Mutations at the interface of a nanobody with a UPF0158 family protein

The starting design is a 117-residue nanobody (VHH) that rests all three of its CDR loops on a largely helical surface of the target, a UPF0158 family protein from an unclassified Psychrosphaera. All structures and outcomes described here are computed predictions and may not reflect real binding.

Target sequence: MIIDLDEIINAVEFVSASHVFDNEAYINRKSGDIIYIGDLIDEPAPSDLNEAGKYLQIPTKRALDLGKRLALDFTALNMPDKSGYILSVFSRSGAYERFKTLLDNRGQTENWYAYENNKIKVAVIDWCKANSINYT

Starting binder sequence: DVQLVESGGGVVQPGGSLRLSCVASGYGYRFSVMGWYRQAPGKEREKVAHIFHEFLTGYADSAKGRFTISRDESKNTVYLQMNSLRPEDTAAYYCRAADSDDDKDYWGQGTLVTVSS

Numbering is sequential along each chain, not by an antibody scheme, and residues are the binder's unless marked as the target's. Val33, His50, Phe52, Leu56, Arg96 and Ala98 cover a hydrophobic patch formed by target Phe14, Val20, Phe21, Tyr36 and Leu40. CDR1 lies against target Lys100, Thr109 and Tyr113, while CDR3 pairs charges with target Lys61, Glu97 and Lys100. Framework Lys47 and Lys64 reach the acidic target loop spanning Asp39 to Glu43. Each mutant is made from the running best, initially this design, and compared with it.

Bearing Arg30Lys/Phe55Leu/Asp99Asn, the binder is predicted to bind with about the same strength. Lys30 rests on target Tyr113 as arginine does, Leu55 only grazes target Asn10, and neutral Asn99 gives up the salt bridge to target Lys100. Ser32 gains contact with target Glu13, so the losses may be either minor or offset.

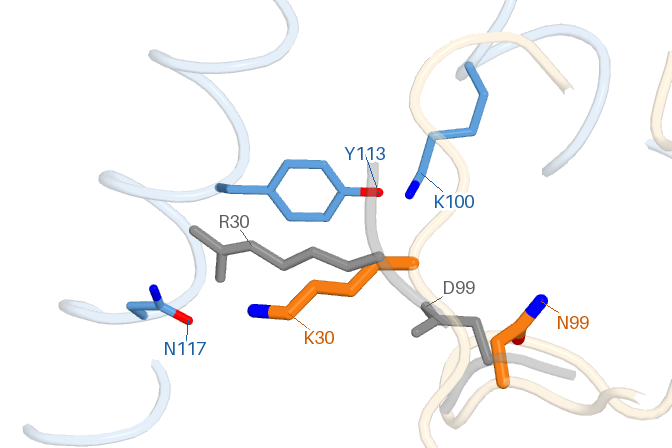
Arg30Lys and Asp99Asn near target Lys100, Tyr113 and Asn117, with old side chains gray, new ones orange and target residues blue. Only one of the repeated predictions is pictured each time, with dashes for its possible hydrogen bonds; the text goes by what most predictions agree on, which may be fewer bonds.

For Phe55Tyr, predicted affinity is maintained. The hydroxylated ring in CDR2 makes only glancing contact with target Asn10, suggesting that close packing there contributes little. The starting design remains the running best.

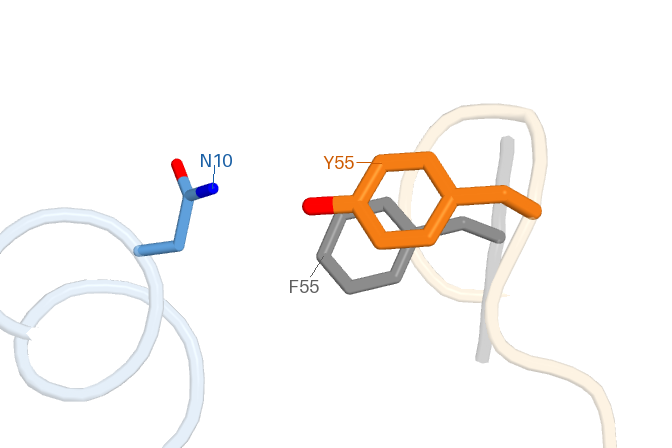
Phe55Tyr beside target Asn10.

Modelled binding after His53Arg/Ala98Val improves, and this mutant becomes the running best. In CDR2, Arg53 turns a hydrogen bond with target Glu13 into a salt bridge, while in CDR3, Val98 offers target Phe21 a larger nonpolar surface. The pose shifts, with His50 gaining a hydrogen bond to the backbone of target Leu40 and Tyr59 losing one to target Asp42. Both mutations suit their partners chemically, but their contributions cannot be separated.

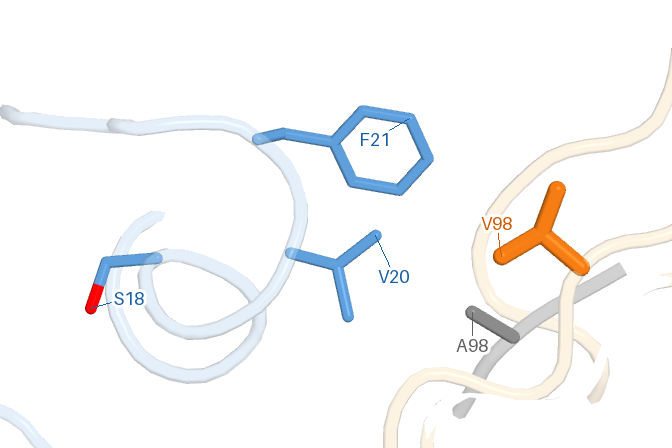
Ala98Val with target Ser18, Val20 and Phe21.

With Tyr29Phe, the binder is expected to bind about as strongly as before, and the mutation is not retained. In the shifted pose Tyr29 merely brushes target Tyr113, whereas Phe29 lies against target Lys100. Tyr27 loses its contact with that lysine, so one CDR1 ring may simply replace another.

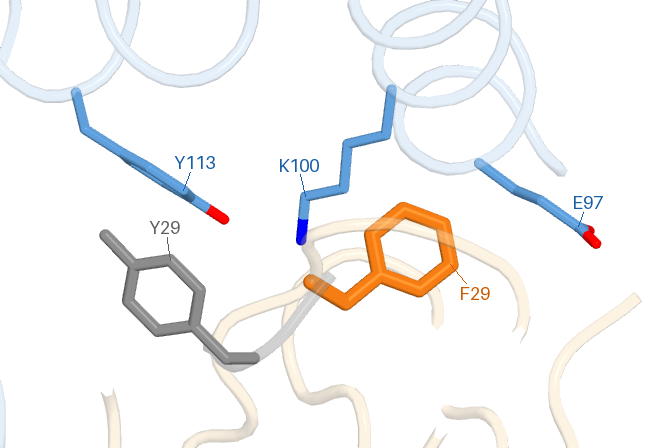
Tyr29Phe with target Glu97, Lys100 and Tyr113.

For Tyr29Phe/Phe52Ile/Asp102Glu, computed affinity falls sharply. Phe52 in CDR2 spans target Glu13, Phe14, Ala17 and Leu40, of which Ile52 reaches only Phe14. Phe29 packs broadly, and Glu102 preserves hydrogen bonds to the backbone of target Tyr96 and Glu97. Since Tyr29Phe alone is neutral, removal of the ring from the hydrophobic patch is a plausible cause, although Asp102Glu may contribute.

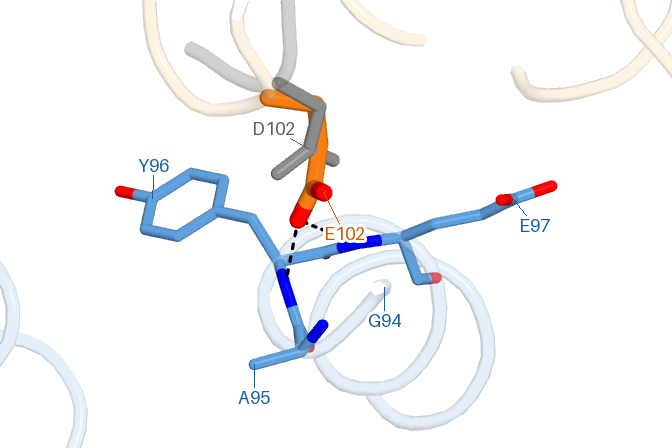
Asp102Glu with target Gly94, Ala95, Tyr96 and Glu97.

Predicted binding after Phe55Gly/Ser100Ala/Asp101Glu deteriorates greatly. Gly55 has no side chain to lay on target Asn10 and Tyr36, and Ala100 retains target Ala17 but loses target Val20. Glu101 keeps the salt bridge to target Lys100 while bringing its charge close to target Glu116. Lost packing, a more flexible CDR2 and repulsion could each play a part.

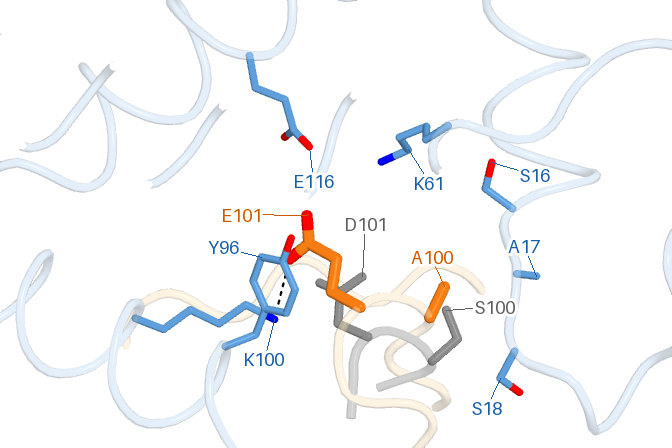
Asp101Glu and Ser100Ala near target Ala17, Lys61, Tyr96, Lys100 and Glu116.

Carrying Arg53Tyr, the binder is predicted to bind less strongly. Tyrosine lies against target Glu13 and hydrogen-bonds to it, but cannot form arginine's salt bridge. This single mutation suggests that the glutamate is better served by a positive partner than by a neutral donor.

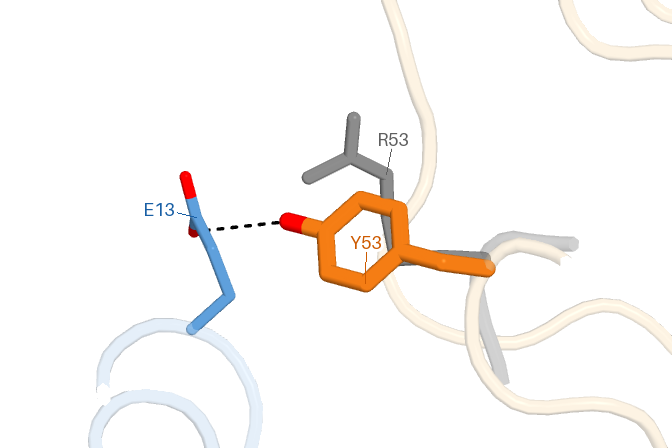
Arg53Tyr beside target Glu13.

For Ser32Asp, modelled affinity is essentially unchanged. Ser32 in CDR1 skims target Ala17 and Phe21, and aspartate settles against the alanine, a methyl group with little to offer a carboxylate. Elsewhere Arg30 gains a salt bridge to target Glu116 and Tyr27 leaves target Lys100. The mutation is not carried forward.

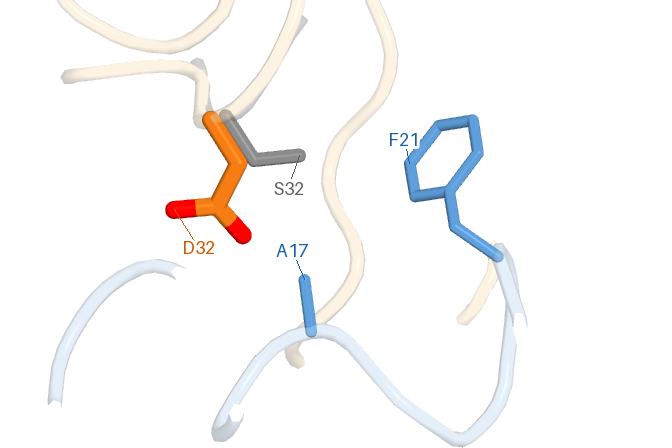
Ser32Asp with target Ala17 and Phe21.

Computed binding after Tyr29Asp/Ser32Arg/Arg53Tyr is far weaker. The binder cannot be placed reliably on the target, so no contacts explain the result. Arg53Tyr is unfavorable alone, and two new charges at lightly engaged CDR1 positions may add to its cost.

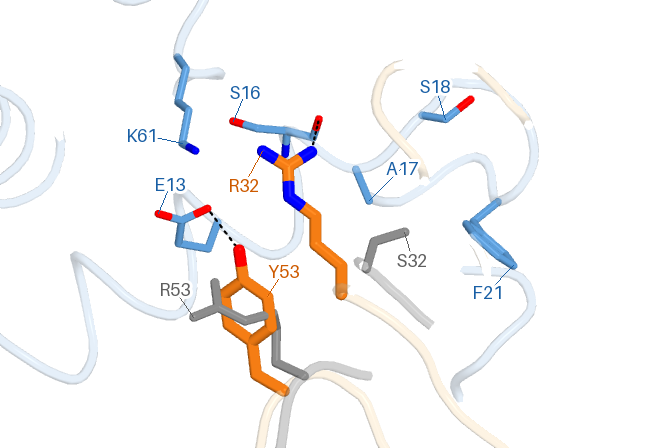
Ser32Arg and Arg53Tyr drawn with target Glu13, Ala17, Phe21 and Lys61.

Bearing Gly28Lys/Tyr29Phe, the binder is expected to bind with similar strength. Where glycine has no stable contact, Lys28 forms a salt bridge with target Asp104, and Phe29 nestles among target Lys100, Leu103, Thr109 and Tyr113. These gains may be offset, as Tyr27 trades packing for a hydrogen bond at target Lys100 and Asp102 loses packing against target Tyr96. The running best still carries only His53Arg/Ala98Val.

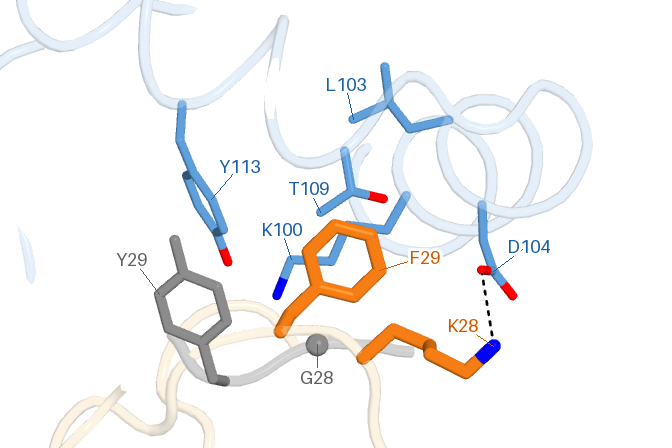
Gly28Lys and Tyr29Phe with target Lys100, Leu103, Asp104, Thr109 and Tyr113.

For Tyr29Phe/Gly58Ile/Asp103Glu, predicted affinity improves, and all three mutations enter the running best. Ile58 in CDR2 meets target Phe14, Leu40 and Ile41, where glycine makes no lasting contact. Phe29 lies on target Lys100, and residue 103 moves from target Val20 to target His19. The pose shifts, and Lys47 gains hydrogen bonds to the backbone of target Asp39 and Leu40. Fuller coverage of the hydrophobic patch is a reasonable explanation, but no mutant isolates Ile58.

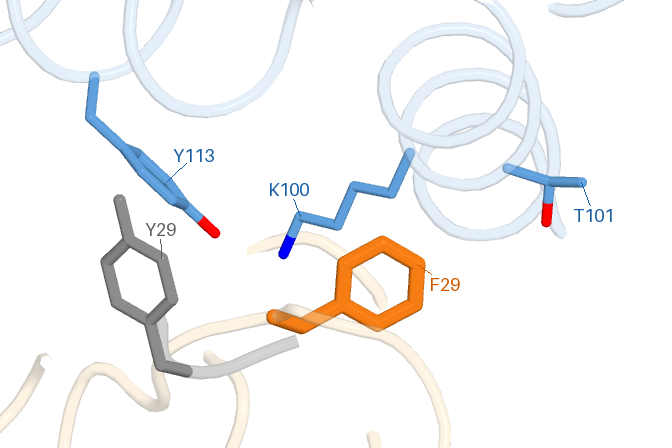
Tyr29Phe near target Lys100, Thr101 and Tyr113, with the old binder laid onto the new pose.

Modelled binding after Tyr27Val/His50Tyr deteriorates. Residue 27 is hardly engaged in either form, and Tyr50 contacts target Phe21 and Leu40 just as histidine does. However, Arg53 loses its salt bridge to target Glu13, and Ile58 parts from target Phe14. The larger ring at position 50 may unsettle its CDR2 neighbors, though an effect of Val27 is not excluded.

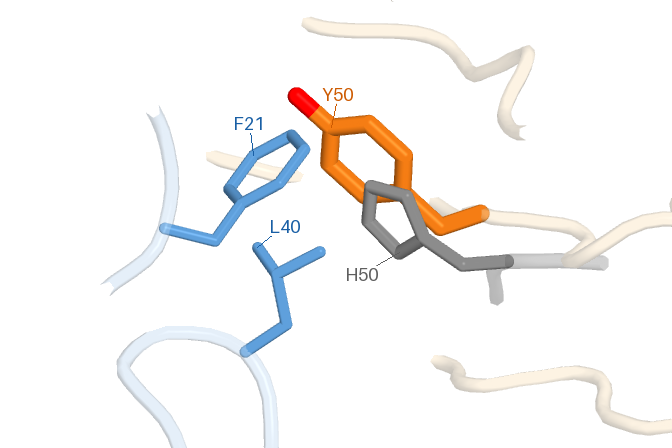
His50Tyr with target Phe21 and Leu40.

With Arg30Gln/Leu56Val/Arg96Lys, the binder is predicted to bind less strongly. Gln30 stays on target Tyr113 but lacks the backbone hydrogen bond to it. The shorter Val56 no longer reaches target Phe14 or Tyr36, and Lys96 only grazes target Phe21, against which arginine packs. Asp101 also loses its salt bridge to target Lys61. Together the changes suggest that side-chain reach matters around the aromatic patch.

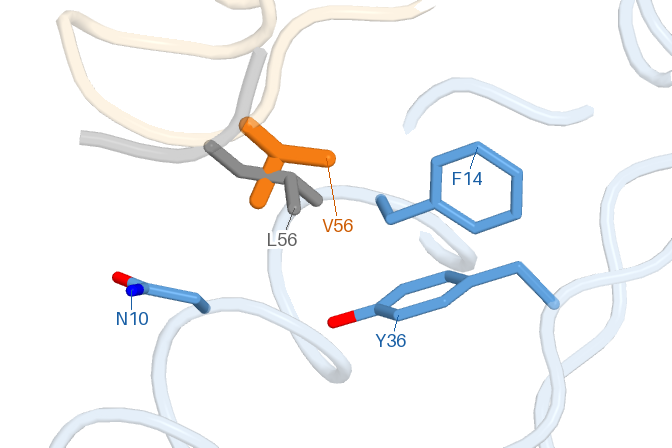
Leu56Val with target Asn10, Phe14 and Tyr36.

For Arg30Lys/Phe52Pro/Asp101Asn, computed affinity drops steeply. Lys30 gains a salt bridge to target Glu116, and Asn101 exchanges the salt bridge to target Lys61 for hydrogen bonds to target Lys100 and Glu116. Pro52 keeps target Phe14 but loses target Leu40, while His50, Arg53 and Leu56 lose interactions with target Phe21, Glu13 and Asn10, respectively. Proline removes the aromatic ring and constrains the backbone, so a disturbed CDR2 may outweigh the new polar contacts.

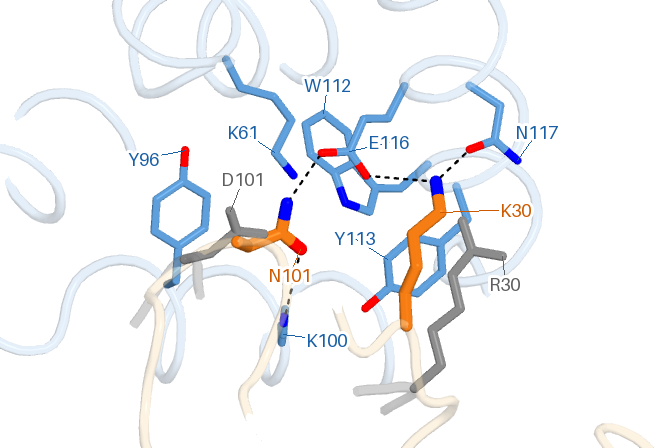
Asp101Asn and Arg30Lys near target Lys61, Tyr96, Lys100, Tyr113, Glu116 and Asn117.

Expected binding after Asp105Phe remains comparable, and the running best stands. Asp105 in CDR3 just brushes target Val20, and phenylalanine finds no consistent partner, so its hydrophobic surface appears to go unused. Other CDR3 contacts rearrange with little net effect.

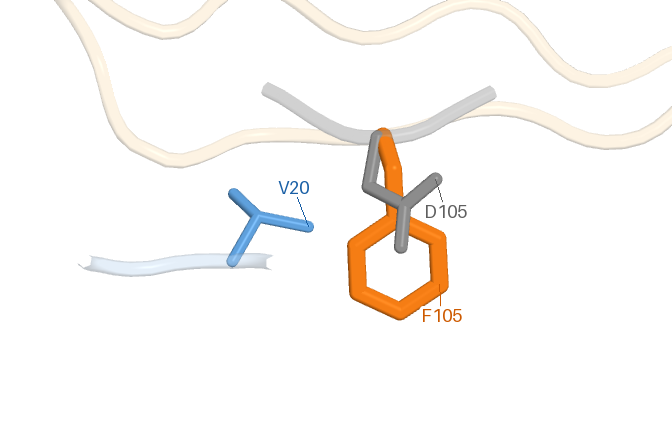
Asp105Phe near target Val20.

Bearing Gly28Lys, the binder is predicted to bind more strongly, and the mutation is kept. Glycine makes marginal contact with target Thr109, whereas lysine lies along target Asp104 and pairs with its charge. Ser100 also gains contact with target Ala17. The same salt bridge brings no net gain in Gly28Lys/Tyr29Phe, so its value may depend on the shifted pose or on the other contacts staying intact.

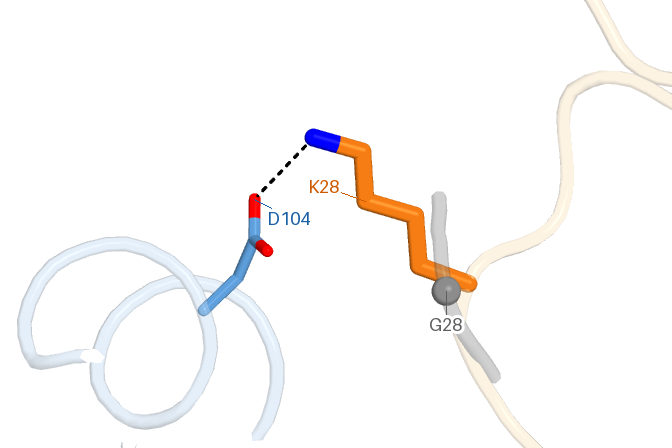
Gly28Lys beside target Asp104.

This mutant is the best design overall, carrying Gly28Lys/Tyr29Phe/His53Arg/Gly58Ile/Ala98Val/Asp103Glu. Its interface is modelled with confidence, and its predicted binding is far better than that of the starting design.

Final binder sequence: DVQLVESGGGVVQPGGSLRLSCVASGYKFRFSVMGWYRQAPGKEREKVAHIFREFLTIYADSAKGRFTISRDESKNTVYLQMNSLRPEDTAAYYCRAVDSDDEKDYWGQGTLVTVSS

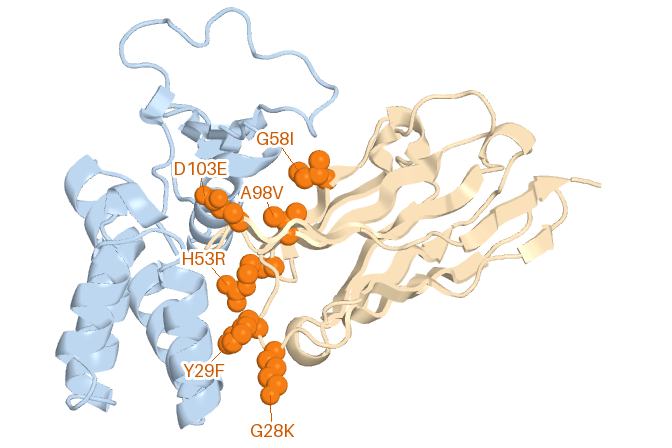
The whole final complex, with the target pale blue, the binder pale orange and side chains that differ from the start as orange spheres.

The predictions favor a binder that covers target Phe14, Phe21 and Leu40 with well-fitted side chains: an aromatic ring at 52, large aliphatic residues at 56 and 58, and valine at 33 and 98, supported by His50 and Arg96. Around this patch they favor complementary charges, with arginine at 53 for target Glu13, lysine at 28 for target Asp104 in the final pose, and CDR3 aspartates facing target Lys61 and Lys100. Positions 29, 32, 55 and 105 tolerate the single mutations tried. The predictions argue against replacing the charge at 53 with tyrosine. Less certainly, because the evidence comes from combined mutations, they also argue against removing the ring at 52, enlarging residue 50, shortening residues 56 or 96, reducing residue 55 to glycine, and extending an acidic side chain toward target Glu116.